Scientist: How does a small helical binder cover a greasy helix when positive charges sit right beside the nonpolar surface?

Colleague: That is the problem at this site on an acyltransferase from Bacteroidota. Leucines and phenylalanines offer surface to bury, while nearby lysines and an arginine need water or polar partners. All the structures and binding outcomes here are computed estimates, and none has been measured.

Scientist: The target sequence is: MRMLLIYIRNAKYRLNGFFVKLFLLSLGCKVGKNFKCLSIPRFRVLPKKNIQIGDNVTIGYDSIFEITEEGKLILDNQVVIGDRAYISTSSLIHMKFLSGIAENVSIRGTMHQLQKHNPVRLNKNKTKPIILEEDSSIGASSVILMGTHIPKGVFIGANSVVTDRIKLEPYTIYAGSPVKKIKERE

The starting minibinder, 63 residues long, is: SEFYISRANIIIDFAEKNGLKVTGEEKQKYRESLVAYVLNGDPEAEEFLDRFFAALFAEITKQ

Modelled complex:
């Protein structure tokens, strides 16, 4: 009984991935082999040839993507996106080989500017690229803001806020809001 | 298996409505490939599905 239920569940993930792949390919995007989706993700805006997904990528339950016409999302091979992720930009988000984000992570490449003479919603947006290098990992419930560069092998602890105000070192553990160095990976 | 076959038929019907000529043998191979890929992750089945969609997409974009 347990093995049959796991078999059916895995088949569902591939079927979800197959239909999402067809949807993205029909919009001029690129999607590699063995694409899996634990559920059908929501696309808040219709992609326009601006999503590229490599091989063996998995997207968790209930994830939301908002990649505007000016934006681009690149998920390299073996990237994992956890459950309830929110990924939004009007510029580049690039997650490189074996990078991954845990559940409830928000990656936000765009924000309203904060000049006080306008309400925030009426100010113009600003956007900067976000890069997660190979083997980088983002812990659960963390927020990654525009302009962030996560170097190779960095681990970001849970409930962290990462901004472009600090330069991170490779193979180093960071955590906090805002993040601070905890220690080097051994 | 009936569930996955019905999903395959939806795509086949869409392909024919959009001008792709699909033989009965190709329809059956597509159904079998979808089942093999979804249930077992069969990479050769996935390759056939990709080629089928590439042909469909090429036909749609000629218009």
């Amino acid at each position: 009984m347990r093995m049959l239920l796991i078999y059916i569940r895995n088949a569902k993930y591939r079927l979800n991935g197959f239909f999402v792949k067809l949807f993205l390919l029909s919009l001029g995007c690129k999607v590699g082999k063995n694409f899996k989706c634990l559920s059908i993700p929501r696309f808040r805006v219709l992609p326009k040839k601006n999503i590229q997904i490599g091989d063996n990528v998995t997207i968790g339950y209930d994830s939301i993507f908002e990649i505007t016409e000016e934006g681009k999302l690149i998920l390299d091979n073996q990237v994992v996106i956890g459950d309830r992720a929110y990924i939004s930009t009007s510029s580049l988000i690039h997650m490189k080989f074996l990078s991954g984000i845990a559940e409830n992570v928000s990656i936000r490449g765009t924000m309203h500017q904060l000049q006080k003479h306008n309400p925030v919603r009426l100010n113009k947006n600003k956007t900067k690229p976000i890069i997660l290098e190979e083997d980088s990992s983002i812990g659960a419930s963390s927020v990654i803001l525009m302009g962030t560069h996560i170097p190779k092998g960095v681990f970001i602890g849970a409930n962290s806020v990462v901004t472009d105000r600090i330069k991170l070192e490779p193979y180093t553990i960071y955590a906090g809001s805002p993040v601070k160095k905890i220690k080097e990976r051994e | 298996s009936e569930f996955y076959i019905s999903r395959a038929n939806i795509i086949i019907d869409f392909a024919e409505k959009n001008g792709l000529k699909v033989t009965g043998e190709e329809k059956q191979k597509y159904r079998e490939s979808l089942v093999a890929y979804v249930l077992n992750g069969d990479p050769e089945a996935e390759e056939f599905l990709d080629r089928f969609f590439a042909a469909l997409f090429a036909e749609i974009t000629k218009q």

What does the binder substitution L49P do in helix 3?

Colleague: It is predicted to diminish binding greatly. L49 rests against target F18, and with proline no reliable complex emerges. Proline lacks the amide hydrogen a helix needs, so it probably disturbs the backbone as well as that contact.

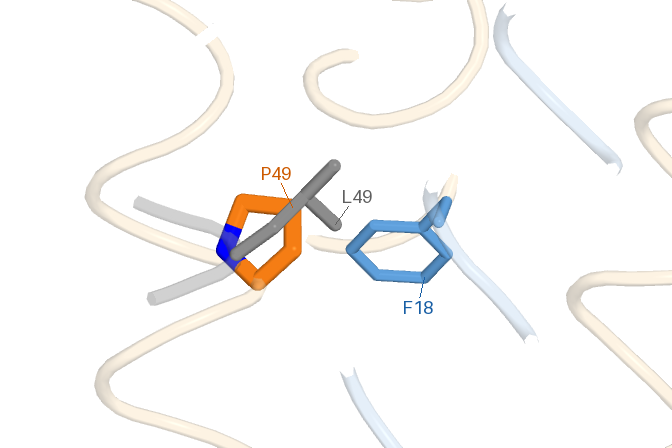
L49P beside target F18, with the old side chain gray, the new one orange and target residues blue. These views use one predicted model apiece and draw its polar contacts as dashes; the text counts only contacts that most of the models share.

Scientist: What about Y4L, in helix 1?

Colleague: It is predicted to be neutral. Leucine meets target L15 as tyrosine does, although binder F3 loses L15 and binder I11 loses target L22. The start remains the working design.

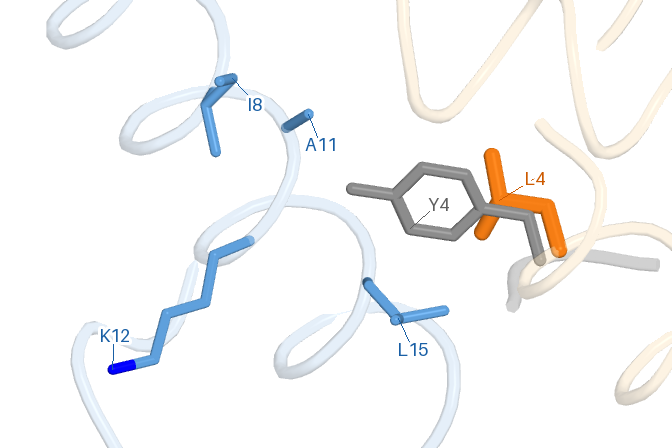
Y4L with target I8, A11, K12 and L15.

Scientist: And Y30D, in helix 2?

Colleague: It ranks far lower, with no dependable placement. Y30 only grazes target F18, so its contacts hardly explain this. Replacing a large ring with a small charge may destabilize the binder's own fold.

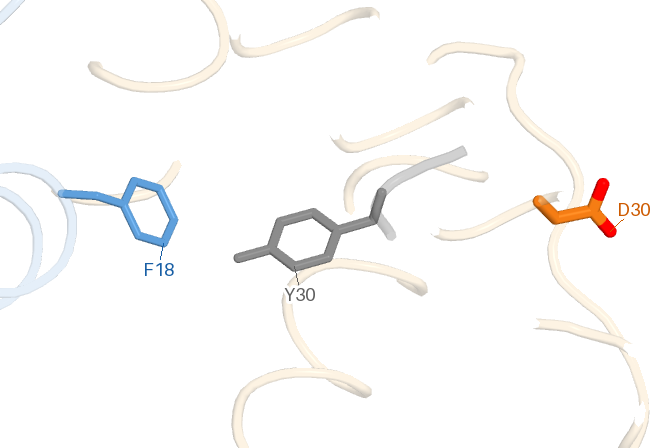
Y30D laid onto the earlier design's pose, near target F18.

Scientist: How does D50Y fare in helix 3?

Colleague: Predicted affinity is far lower. D50 forms salt bridges with target K21 and K33, whereas the variant cannot be placed confidently. Tyrosine removes the charge and adds bulk, and either could hurt.

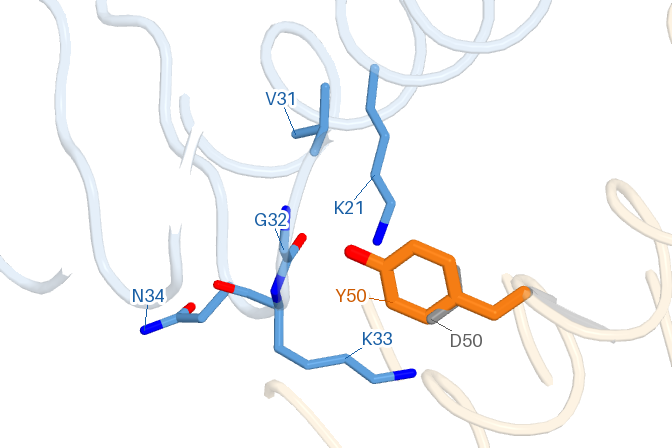
D50Y laid onto the earlier design's pose, with target K21, K33 and neighbouring residues.

Scientist: What happens with R7I, in helix 1?

Colleague: It is predicted to boost binding greatly, and it enters the working design. Arginine lies against target F19, while isoleucine reaches both L15 and F19. Binder I11 shifts from target F19 and L22 to F18, and binder F3 leaves L15. A compact, uncharged side chain probably suits this oily patch better.

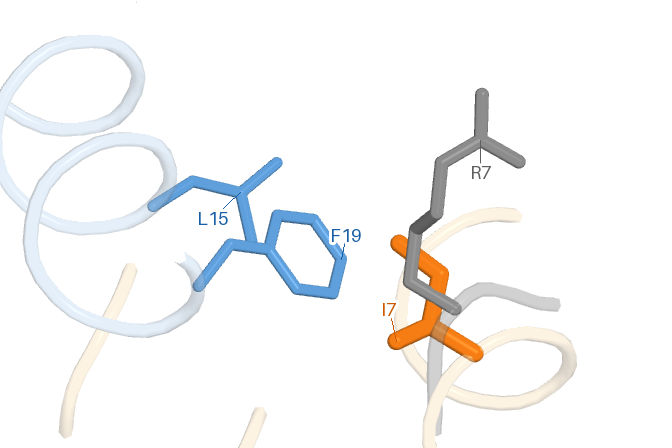
R7I with target L15 and F19.

Scientist: And T61R, near the end of helix 3?

Colleague: That variant ranks lower and is dropped. Neither residue keeps a steady hold on the target. Binder F53 trades target S26 for F18, and binder F57 gains target L22 and L25, but these shifts don't clearly explain the decline.

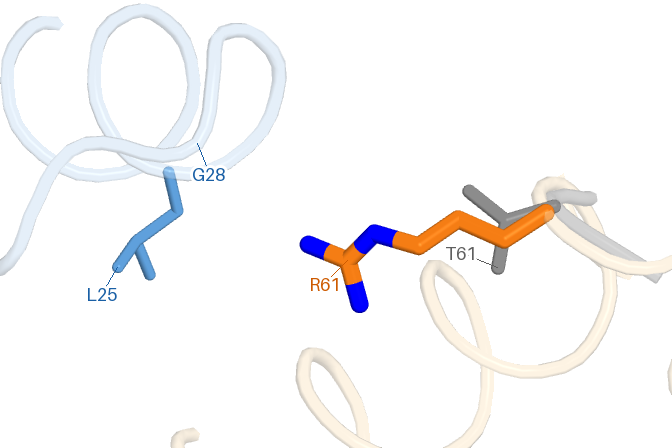
T61R with target L25 and G28.

Scientist: What about L34N+N40Y, both in helix 2?

Colleague: The pair is predicted to be strongly deleterious. Binder L34 covers target F18, and N40 hydrogen-bonds to target Y7, but the variant has no convincing docked arrangement. Lost nonpolar cover or a lost hydrogen bond could be responsible, and this step cannot separate them.

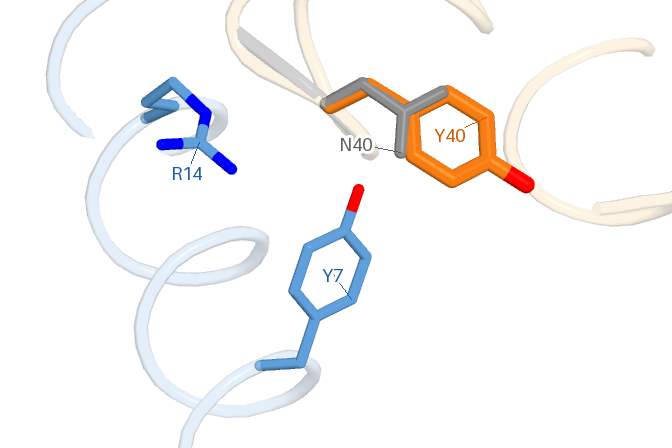
N40Y with target Y7 and R14.

Scientist: How does Y4L do with I7 in place?

Colleague: It is predicted to bind worse, so tyrosine stays. Both side chains touch target L15, and the contacts offer no reason for the change from the earlier neutral result.

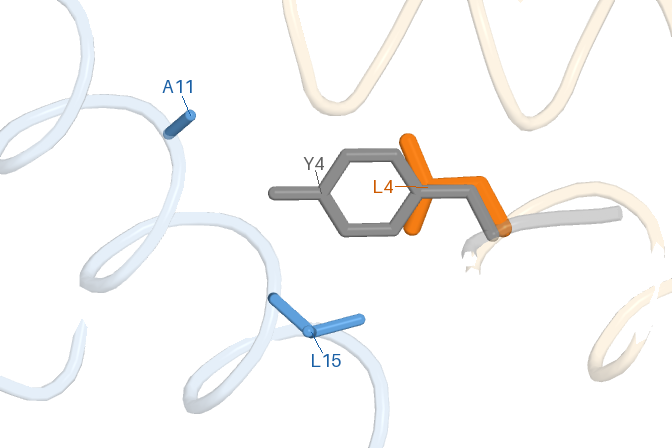
Y4L with target A11 and L15.

Scientist: And I11Y+D50Q, in helices 1 and 3?

Colleague: Together they rank far lower, and the binding mode becomes uncertain. Tyrosine may crowd the spot where I11 meets target F18, while neutral glutamine cannot reproduce the salt bridges to target K21 and K33. Neither can be blamed alone.

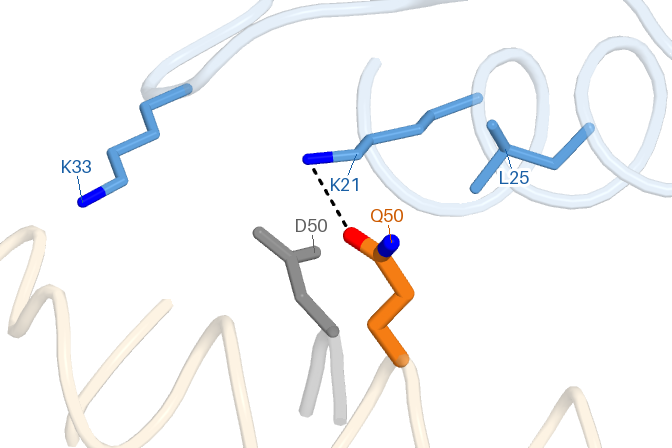
D50Q with target K21, L25 and K33.

Scientist: What does Y4P+D50L do?

Colleague: It is predicted to diminish binding sharply. Proline loses the contact with target L15, and L50 leans on target F18 and K21 in place of the salt bridges. The binder shifts: its F3 and Y37 gain contacts, but its I7 leaves F19, and its I11 and L34 leave F18. Helix distortion and lost charge may both contribute.

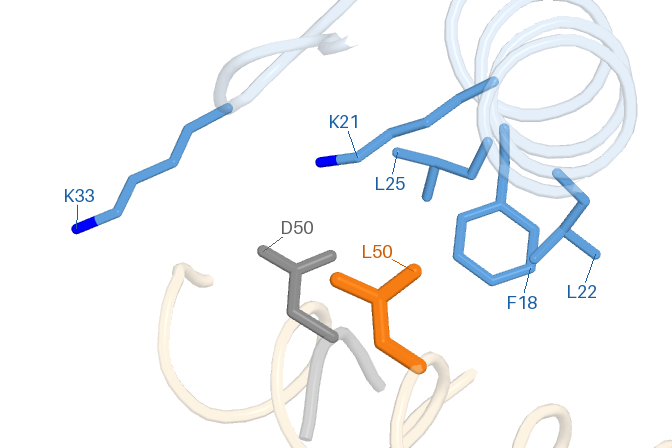
D50L with target F18, K21, L22, L25 and K33.

Scientist: How about V38L+E46Q, in helices 2 and 3?

Colleague: Predicted affinity is much lower. V38 nestles against target A11 and L15, with a backbone hydrogen bond to R14. E46 pairs with target K21, lies along K33 and hydrogen-bonds to the backbone of N34. The variant yields no trustworthy complex, perhaps through added bulk, lost charge or both.

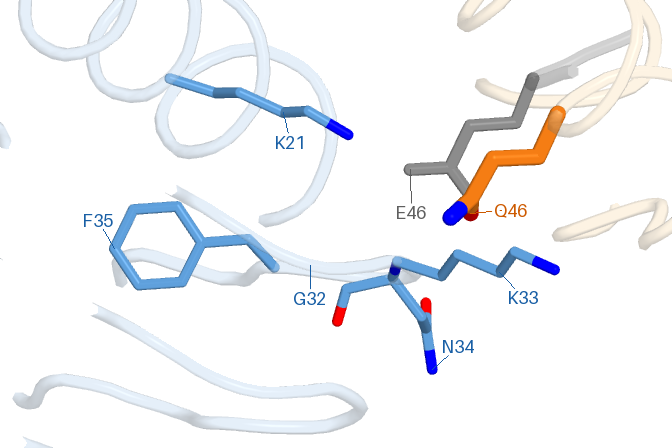
E46Q with target K21, G32, K33, N34 and F35.

Scientist: And F53A, in helix 3?

Colleague: It is predicted to be beneficial, and joins R7I in the working design. F53 contacts target L22, L25 and S26, whereas alanine only brushes the two leucines. Binder F57 now settles onto both, which suggests that removing one ring makes room for another.

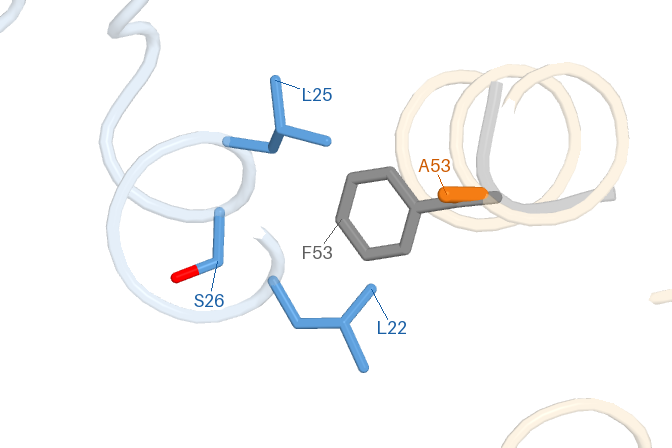
F53A with target L22, L25 and S26.

Scientist: What does V38W do in helix 2?

Colleague: It is predicted to bind far worse. Tryptophan keeps the backbone bond to target R14 and the contact with L15, but leaves A11 and reaches F18 and F19. Binder I7 loses L15, so the big ring probably intrudes on existing packing.

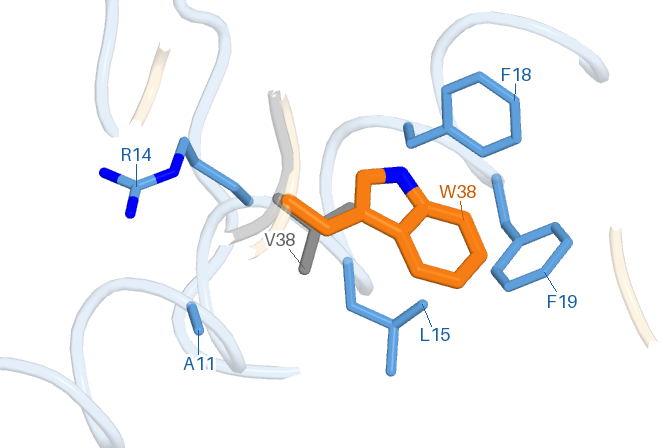
V38W with target A11, R14, L15, F18 and F19.

Scientist: What about Y4L+T61R on this working design?

Colleague: The pair ranks higher, and both are carried forward. L4 keeps the contact with target L15, and R61 hydrogen-bonds to the backbone of target L25, where threonine has no stable partner. Each ranks lower alone before F53A, so the repacking around A53 may help arginine reach. This step isolates neither substitution, though.

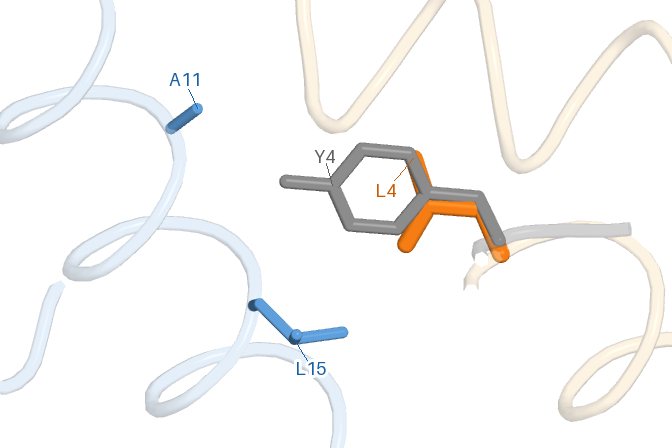
Y4L with target A11 and L15.

Scientist: And L49M, in helix 3?

Colleague: Predicted affinity is about the same, so leucine stays. Methionine also rests on target F18, and unlike proline it is a nonpolar residue that fits comfortably in a helix.

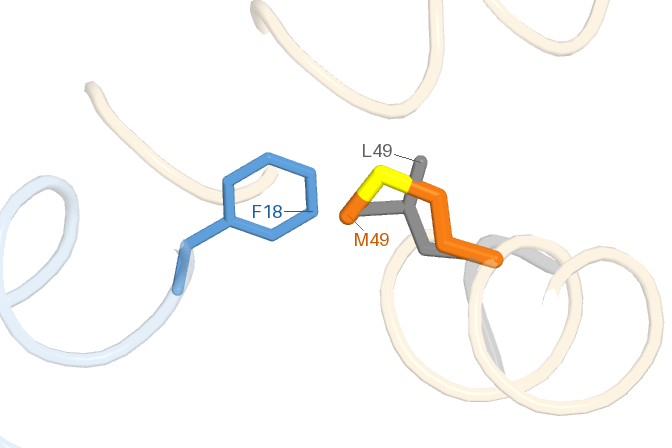
L49M with target F18.

Scientist: Which design ranks highest overall?

Colleague: The one carrying Y4L+R7I+F53A+T61R, which ranks far above the start and has a confidently predicted interface. Its sequence is: SEFLISIANIIIDFAEKNGLKVTGEEKQKYRESLVAYVLNGDPEAEEFLDRFAAALFAEIRKQ

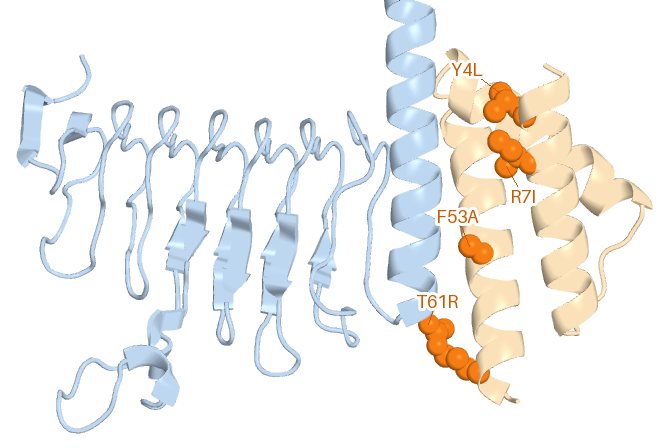
The whole final complex, target pale blue and binder pale orange, with side chains that differ from the start as orange spheres.

Scientist: So what does this target want from a binder?

Colleague: The predictions favor moderately sized nonpolar side chains over the target's A11, L15, F18 and F19, supplied by binder L4, I7, I11, L34, V38 and leucine or methionine at 49. Farther along, they favor binder F57 on target L22, L25 and S26, with a small neighbour at 53.

At the polar edge, they favor keeping binder E46, E47 and D50 acidic, facing target K21 and K33. Binder residues 37 to 39 make backbone hydrogen bonds to target R14, and in this setting R61 reaches the backbone of target L25.

They argue against prolines in the helices, arginine at 7, tryptophan at 38 and aspartate at 30. Every variant that removes the charge at 46 or 50 also ranks far lower, although only D50Y tests such a change alone.